# A helical minibinder at the surface of HPr

The starting design is an 89-residue minibinder that lays its second and third helices against the phosphocarrier protein HPr from Mycoplasmatota. All structures and outcomes described here come from computation, not experiment.

Target sequence: MVTFSGTVIDKLGFHARPASKVAKLAAEFKSEVKIFTGEKSGNAKSIMNIMALGIKSGADFRFEITGEDENEAAKAIKDLIIAEKLILE

Starting design: MTPKERGRLFERYAKIMLGEMDELEKMIDKKNLSGELKKLLLDIISTLHAQVIMMGKIVENEVTDKEMLEFVADVMFTLKLVRQEIENN

Here is the predicted structure of the unmutated complex.
């Protein structure tokens, strides 16, 4: 299992554009991808699950990625959310 | 556009987006959706509602024309996904 955390710097939060891109990218991997905020969690392969979490600007989140390609998935997803300026490097 | 023109244009888009949210909530009430699915869809709508309100607060002075238009497109896309989920169940 690989984990990484971030704090949202986008004023609109973890909104539909980055949520859509994360869900599409995560779906390309065999690993399970879960996203957490506080006590809530969801399947990060689903844009609707991500959006339902309501991760606002300034909120913390954490990914838990488990599977045979977990390291590749974690790197790809982290690079994507940095590129989308959702978090800082 | 000028900041005030951008604000007035966004007010027109916000009316459309908020109206669609109201319609979707009524459709959810009419459907016999599982409690879990109903909560998911209502949480997404609540999240989008908060984001539209936040964009209204920042649209004149803190975002570009392009960023405002992309936000509108992203919200409308997510509402389309919600509508499809309601119609498919």
């Amino acid at each position: 299992m690989v984990t990484f955390s971030g704090t949202v710097i986008d004023k609109l939060g973890f909104h539909a554009r980055p949520a859509s891109k994360v869900a599409k990218l995560a779906a390309e991997f065999k690993s399970e991808v879960k996203i957490f905020t506080g006590e809530k969690s969801g399947n990060a392969k689903s844009i609707m699950n991500i959006m339902a979490l309501g991760i606002k600007s300034g909120a913390d989140f954490r990914f838990e990625i488990t599977g045979e390609d977990e390291n590749e998935a974690a790197k790809a997803i982290k690079d994507l959310i940095i590129a989308e300026k959702l978090i800082l490097e | 556009m000028t900041p005030k023109e951008r604000g007035r244009l966004f007010e027109r888009y916000a009316k459309i987006m908020l109206g669609e949210m109201d319609e979707l909530e009524k459709m959810i009430d009419k459907k016999n959706l599982s409690g879990e699915l109903k909560k998911l869809l209502l949480d997404i709508i609540s999240t989008l509602h908060a984001q539209v309100i936040m964009m209204g607060k920042i649209v004149e002075n803190e975002v570009t024309d392009k960023e405002m238009l992309e936000f509108v497109a992203d919200v409308m896309f997510t509402l389309k996904l919600v509508r499809q989920e309601i119609e498919n169940n």

Target residues are always marked as HPr's; all others belong to the binder. On helix 2, L40, D43, I44 and L48 cover a nonpolar helical patch formed by HPr M48, M51 and A52, while T47 hydrogen-bonds to the backbone of HPr M51. Farther along, Q51, M55 and I58 follow a loop bearing HPr H15, L12 and K11. E62, between the helices, forms a salt bridge with HPr K11. Helix 3 runs back alongside, setting E70 and D74 against HPr R17, F71 against HPr L12, and E85 against HPr M48.

Each design is compared with the working design, the best so far, which at first is the starting sequence.

## 1. M55→R

Computed binding goes down sharply. M55 on helix 2 rests against HPr L12, whereas the arginine design has no reliable placement on the target. A charged group is probably a poor partner for this leucine.

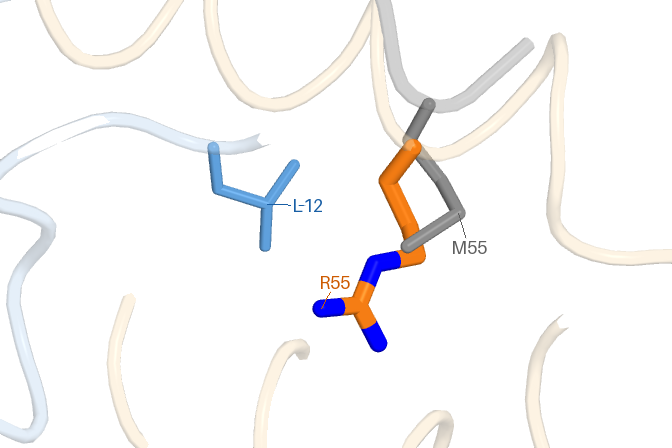
M55→R beside HPr L12, with the old side chain in gray, the new one in orange and the target in blue. In every panel, a dashed line is a polar contact in that particular model; the description keeps to bonds found in a majority of the models.

## 2. D43→F

This mutation brings a large fall in computed binding. D43 lies against HPr A52, and with phenylalanine there the complex cannot be modelled with confidence. The ring may be too bulky where helix 2 passes close to the target.

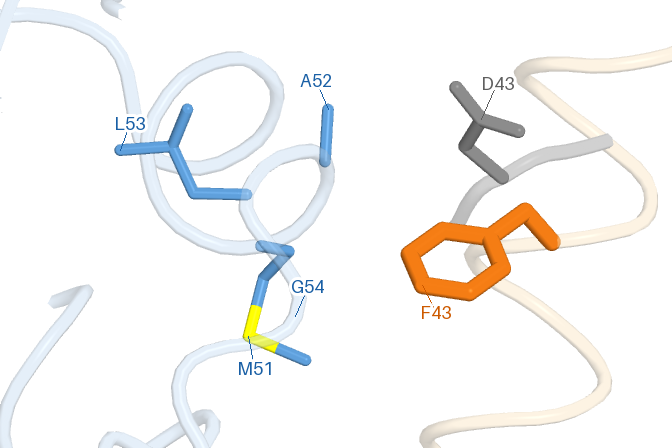
D43→F next to HPr M51, A52, L53 and G54.

## 3. E70→S

Computed binding drops steeply. E70 reaches from helix 3 to lie along HPr R17 and pair with its charge. Serine is probably too short to keep that contact, although its position is too uncertain to confirm this.

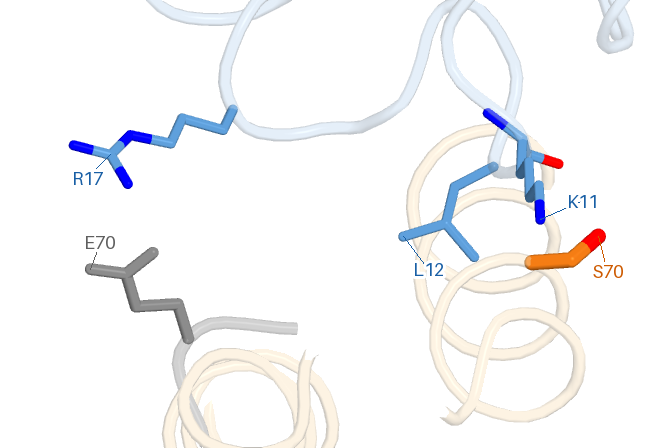
E70→S, overlaid on the working design's pose, near HPr K11, L12 and R17.

## 4. L48→W

With tryptophan, computed binding is much lower. L48 touches HPr M51; the larger ring keeps this contact and extends to HPr H15. Elsewhere, D74 gains a hydrogen bond to HPr H15 and T78 meets HPr M51.

However, T47 loses its backbone hydrogen bond, I44 leaves HPr M51, and D43 leaves HPr A52. The indole seems to wedge helix 2 out of position, at a cost the new contacts do not repay.

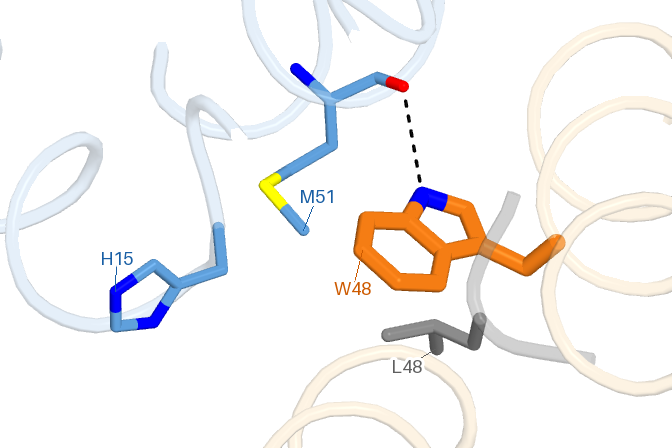
L48→W with HPr H15 and M51.

## 5. E25→L/T47→N

Together these mutations send computed binding far down. E25 on helix 1 has no lasting contact with the target, while T47 sits against HPr M51 and G54 and hydrogen-bonds to the backbone. No dependable complex emerges, and this design alone cannot show which mutation is responsible.

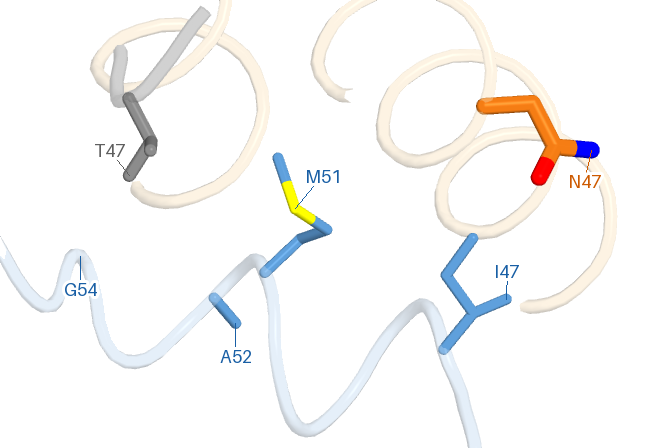
T47→N, overlaid on the working design's pose, among HPr I47, M51, A52 and G54.

## 6. D74→Q

A large loss of computed binding follows. D74 lies against HPr R17, but the glutamine design settles into no convincing arrangement. Glutamine removes the charge and adds a methylene group, and the added length may be hard to accommodate beneath helix 3.

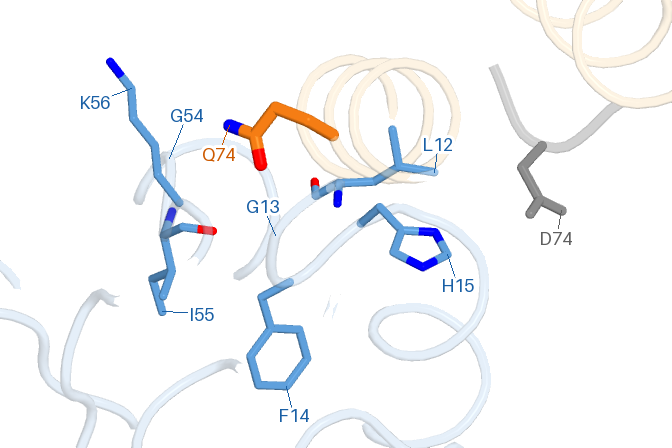
D74→Q, overlaid on the working design's pose, with HPr L12 to H15 and G54 to K56.

## 7. I44→V/L81→A

Computed binding goes up. Valine, one carbon smaller than isoleucine, still touches HPr M48, M51 and A52. On helix 3, L81 only grazes HPr I47 and M48, and alanine retains a faint contact with the latter. Either reduction in size might let the helices sit more comfortably, but the pair does not separate their effects. Both enter the working design.

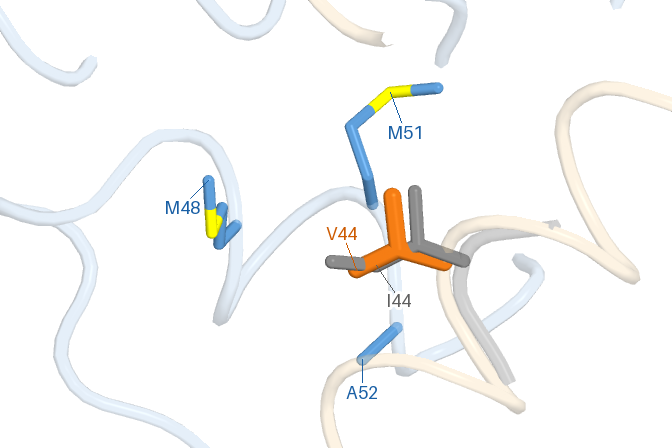
I44→V against HPr M48, M51 and A52.

## 8. A81→L

Restoring leucine raises computed binding further. Where alanine scarcely reaches HPr M48, leucine now rests against it, plausibly covering more nonpolar surface.

This becomes the working design, and it differs from the start only by I44→V. The gain over the start therefore belongs to valine, which may simply fit better among the same neighbours.

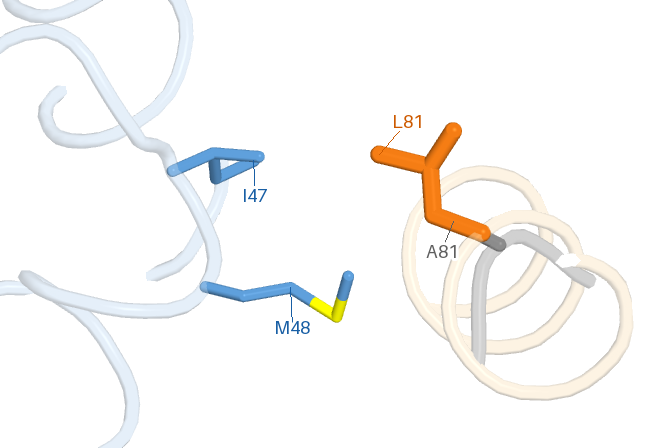
A81→L beside HPr I47 and M48.

## 9. M55→I

Computed binding falls a long way. Isoleucine touches HPr L12 as methionine does, but I58 loses its contact with that leucine, and E62 no longer lies against HPr K11. Branching close to the backbone may keep isoleucine from adapting to the target loop as flexible methionine can, disturbing its neighbours.

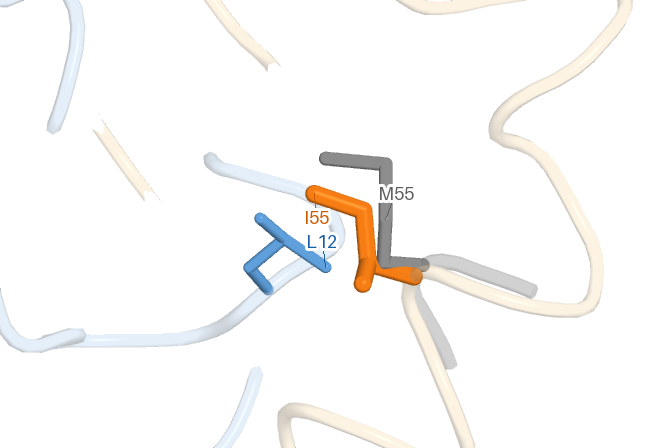
M55→I next to HPr L12.

## 10. L41→F/E70→Y

Computed binding is essentially unchanged. Phenylalanine turns the marginal contact of L41 with HPr M48 into a fuller one. Tyrosine gives up the salt bridge of E70 but still lies against HPr R17.

Set beside the serine result, this suggests that reaching the arginine matters at position 70 even without a charge, although F41 could be offsetting a loss. Neither mutation is kept.

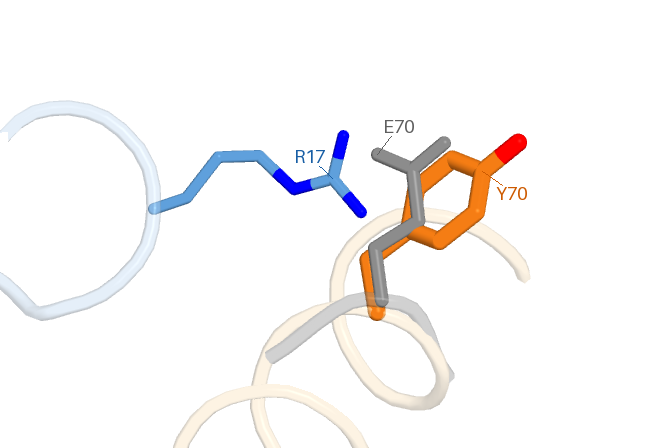
E70→Y alongside HPr R17.

## 11. D43→I/E85→V

The pair lowers computed binding greatly. Isoleucine keeps the contact of D43 with HPr A52, valine largely loses that of E85 with HPr M48, and T47 slips away from HPr G54. Shorter reach at 85, a shift around 43 or the removal of two negative charges could each contribute.

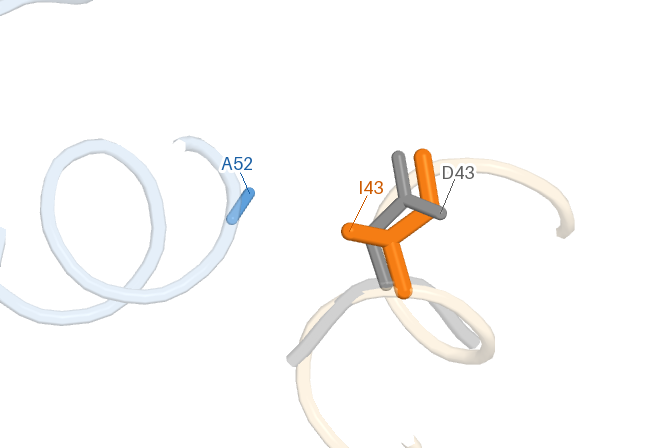
D43→I beside HPr A52.

## 12. V44→K/L48→I

Here computed binding goes down heavily. V44 sits among HPr M48, M51 and A52, and L48 adjoins it on HPr M51; after mutation, the binder has no trustworthy docking position. Burying a lysine charge in this nonpolar patch is a likely cause, though the altered branching at 48 may share the blame.

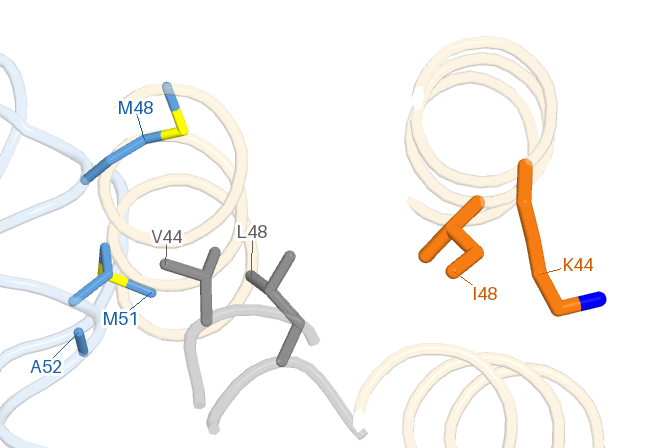
V44→K/L48→I, overlaid on the working design's pose, facing HPr M48, M51 and A52.

## 13. D74→A

Computed binding rises. In the working design, D74 touches HPr A16 and R17 and forms a salt bridge with the arginine. Alanine keeps only the contact with HPr A16, but other parts of helix 3 engage: E67 meets HPr R17, E70 gains a salt bridge to HPr K21, and F77 reaches HPr I47. F71 leaves HPr L12.

A small side chain apparently lets the whole helix settle, which outweighs the local ion pair and also fits the result with the longer glutamine. A74 joins V44 in the working design.

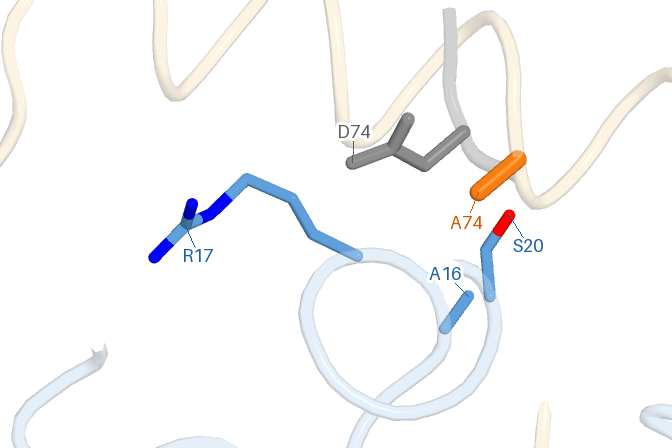
D74→A near HPr A16, R17 and S20.

## 14. L40→F/T47→N

Computed binding holds about level. L40 touches HPr A52, and phenylalanine spreads onto HPr M48 and N49 as well. Asparagine preserves threonine's backbone hydrogen bond and its contact with HPr G54, though not its packing against HPr M51. Meanwhile D43, V44 and E85 lose contact with HPr A52, M51 and M48, respectively.

Asparagine is thus tolerated in this setting, so the loss in design 5 may reflect E25→L or the different surrounding sequence. The working design stays as it is.

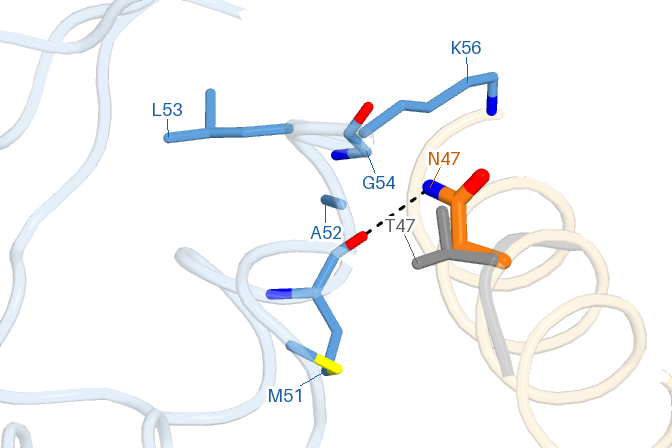
T47→N with HPr M51, A52, L53, G54 and K56.

## 15. Q51→N

Shortening this side chain makes little difference to computed binding. Both amides lie against HPr H15 and hydrogen-bond to the backbone of HPr A16. The polar group seems to matter more than its exact reach, and Q51 is retained.

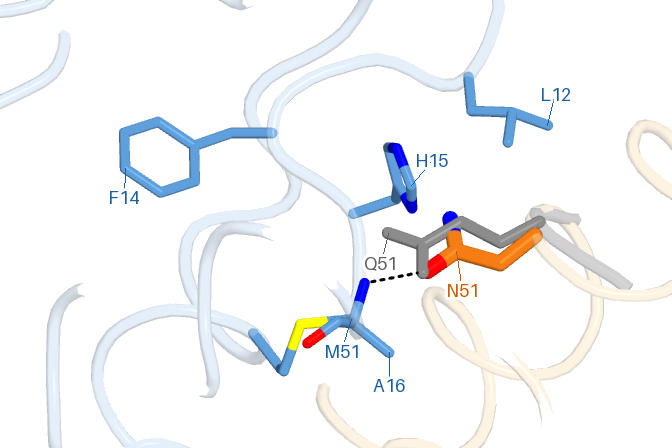
Q51→N among HPr L12, F14, H15, A16 and M51.

## 16. L40→F/L81→G

No clear change in computed binding results. F40 again extends from HPr A52 to HPr M48 and N49, and again D43 leaves HPr A52 and V44 leaves HPr M51. Glycine nearly abandons the contact of L81 with HPr M48, but T78 now meets that methionine. Its coverage may be redistributed rather than lost. Neither mutation is carried forward.

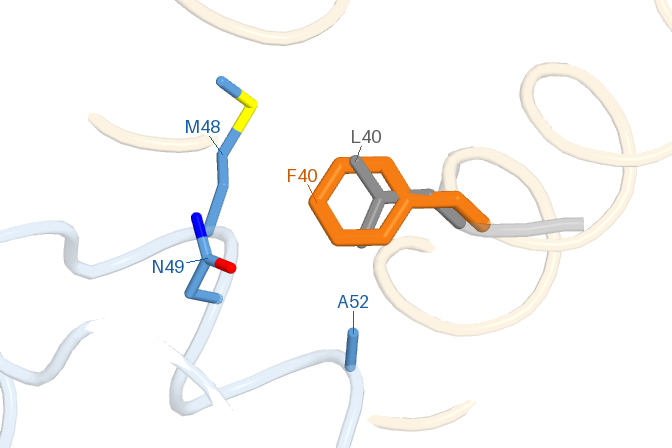
L40→F against HPr M48, N49 and A52.

## 17. F71→Q/L81→W

Computed binding goes down. F71 rests on HPr A16; glutamine touches HPr H15, A16 and R17, hydrogen-bonding to the histidine and to the arginine's backbone. Tryptophan contacts HPr M48, as L81 does.

These contacts do not explain the decline. The cost of stripping water from an amide, or of fitting a bulky indole, might account for it.

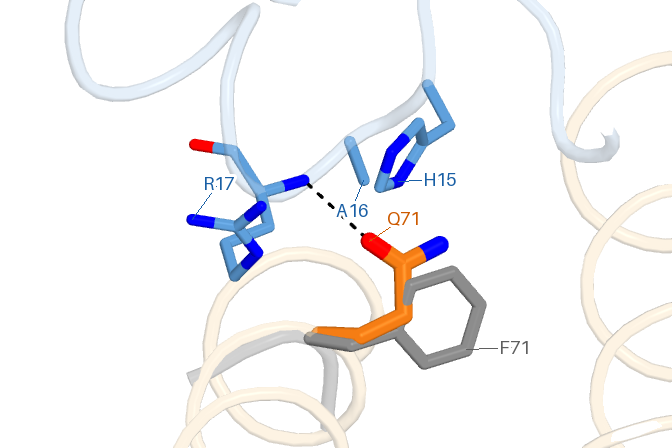
F71→Q beside HPr H15, A16 and R17.

## 18. D22→K/A74→D

The result is lower computed binding. Position 22 on helix 1 makes no persistent target contact with either side chain. Aspartate at 74 recovers its salt bridge with HPr R17, while L41 meets HPr M48 and F71 returns to HPr L12.

In exchange, Q51 loses its hydrogen bond to HPr A16, E67 leaves HPr R17, and E70 parts from HPr K21. This largely reverses design 13 and points to position 74, although an effect of K22 is not excluded.

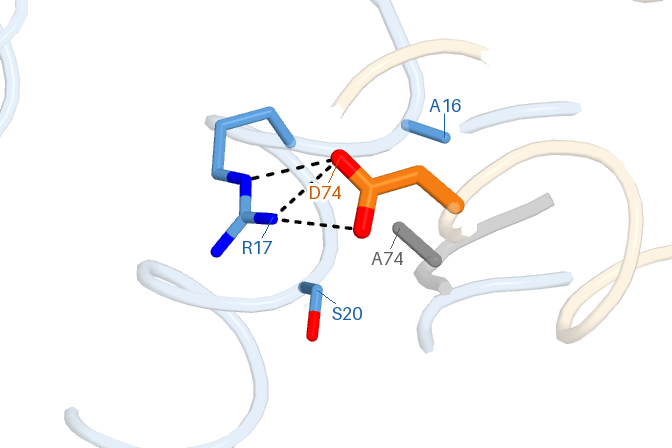
A74→D near HPr A16, R17 and S20.

## 19. T78→M

Computed binding declines. T78 only brushes HPr I47, M48 and M51, whereas methionine makes full contact with HPr I47 and M51, and F71 regains HPr L12. Yet Q51, E67 and E70 lose the same interactions as in design 18. Filling this space appears to move helix 3 out of the position that A74 allows.

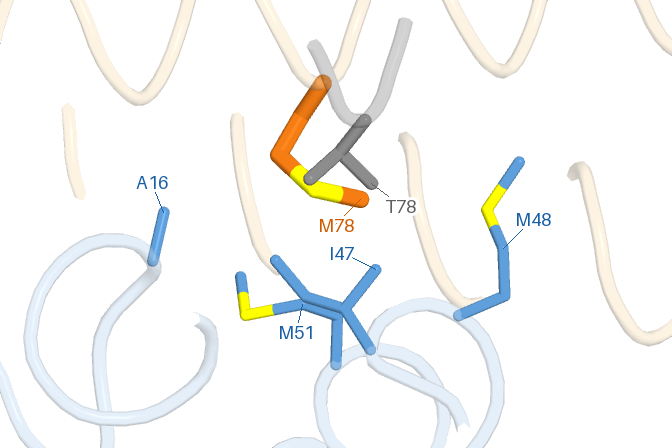
T78→M with HPr A16, I47, M48 and M51.

## The final design

The best of the series is design 13, which carries I44→V/D74→A. Its computed binding is far above that of the start, and its interface is predicted with confidence.

Final sequence: MTPKERGRLFERYAKIMLGEMDELEKMIDKKNLSGELKKLLLDVISTLHAQVIMMGKIVENEVTDKEMLEFVAAVMFTLKLVRQEIENN

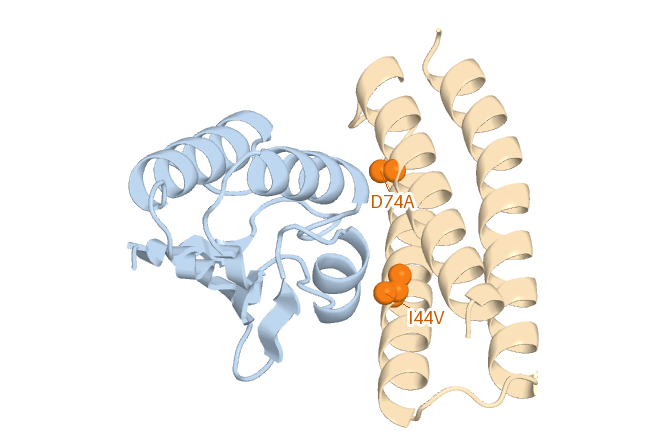
The final complex, with HPr in pale blue, the binder in pale orange and the side chains from I44→V/D74→A as orange spheres.

## What HPr asks of a binder

On helix 2, the predictions favor modest nonpolar side chains over HPr M48, M51 and A52: valine at 44, flanked by leucines at 40 and 48. They favor flexible methionine at 55 against HPr L12. Positions 47 and 51 supply hydrogen bonds to the target backbone, through threonine and glutamine or, in the settings where it is tolerated, asparagine.

On helix 3, they favor alanine at 74 facing HPr A16, a side chain at 70 long enough to reach HPr R17, and leucine over alanine at 81 beside HPr M48. Phenylalanines at 71 and 77 add nonpolar contact, while glutamates at 62 and 70 complement HPr K11, R17 and K21.

The changes to avoid are extra bulk at 48, 74 or 78, arginine or isoleucine at 55, serine at 70, large nonpolar replacements for D43 and, probably, a charge at 44. Added local contact often comes at the expense of contacts elsewhere, and computed binding is highest when the side chains appear to let both helices sit against HPr together.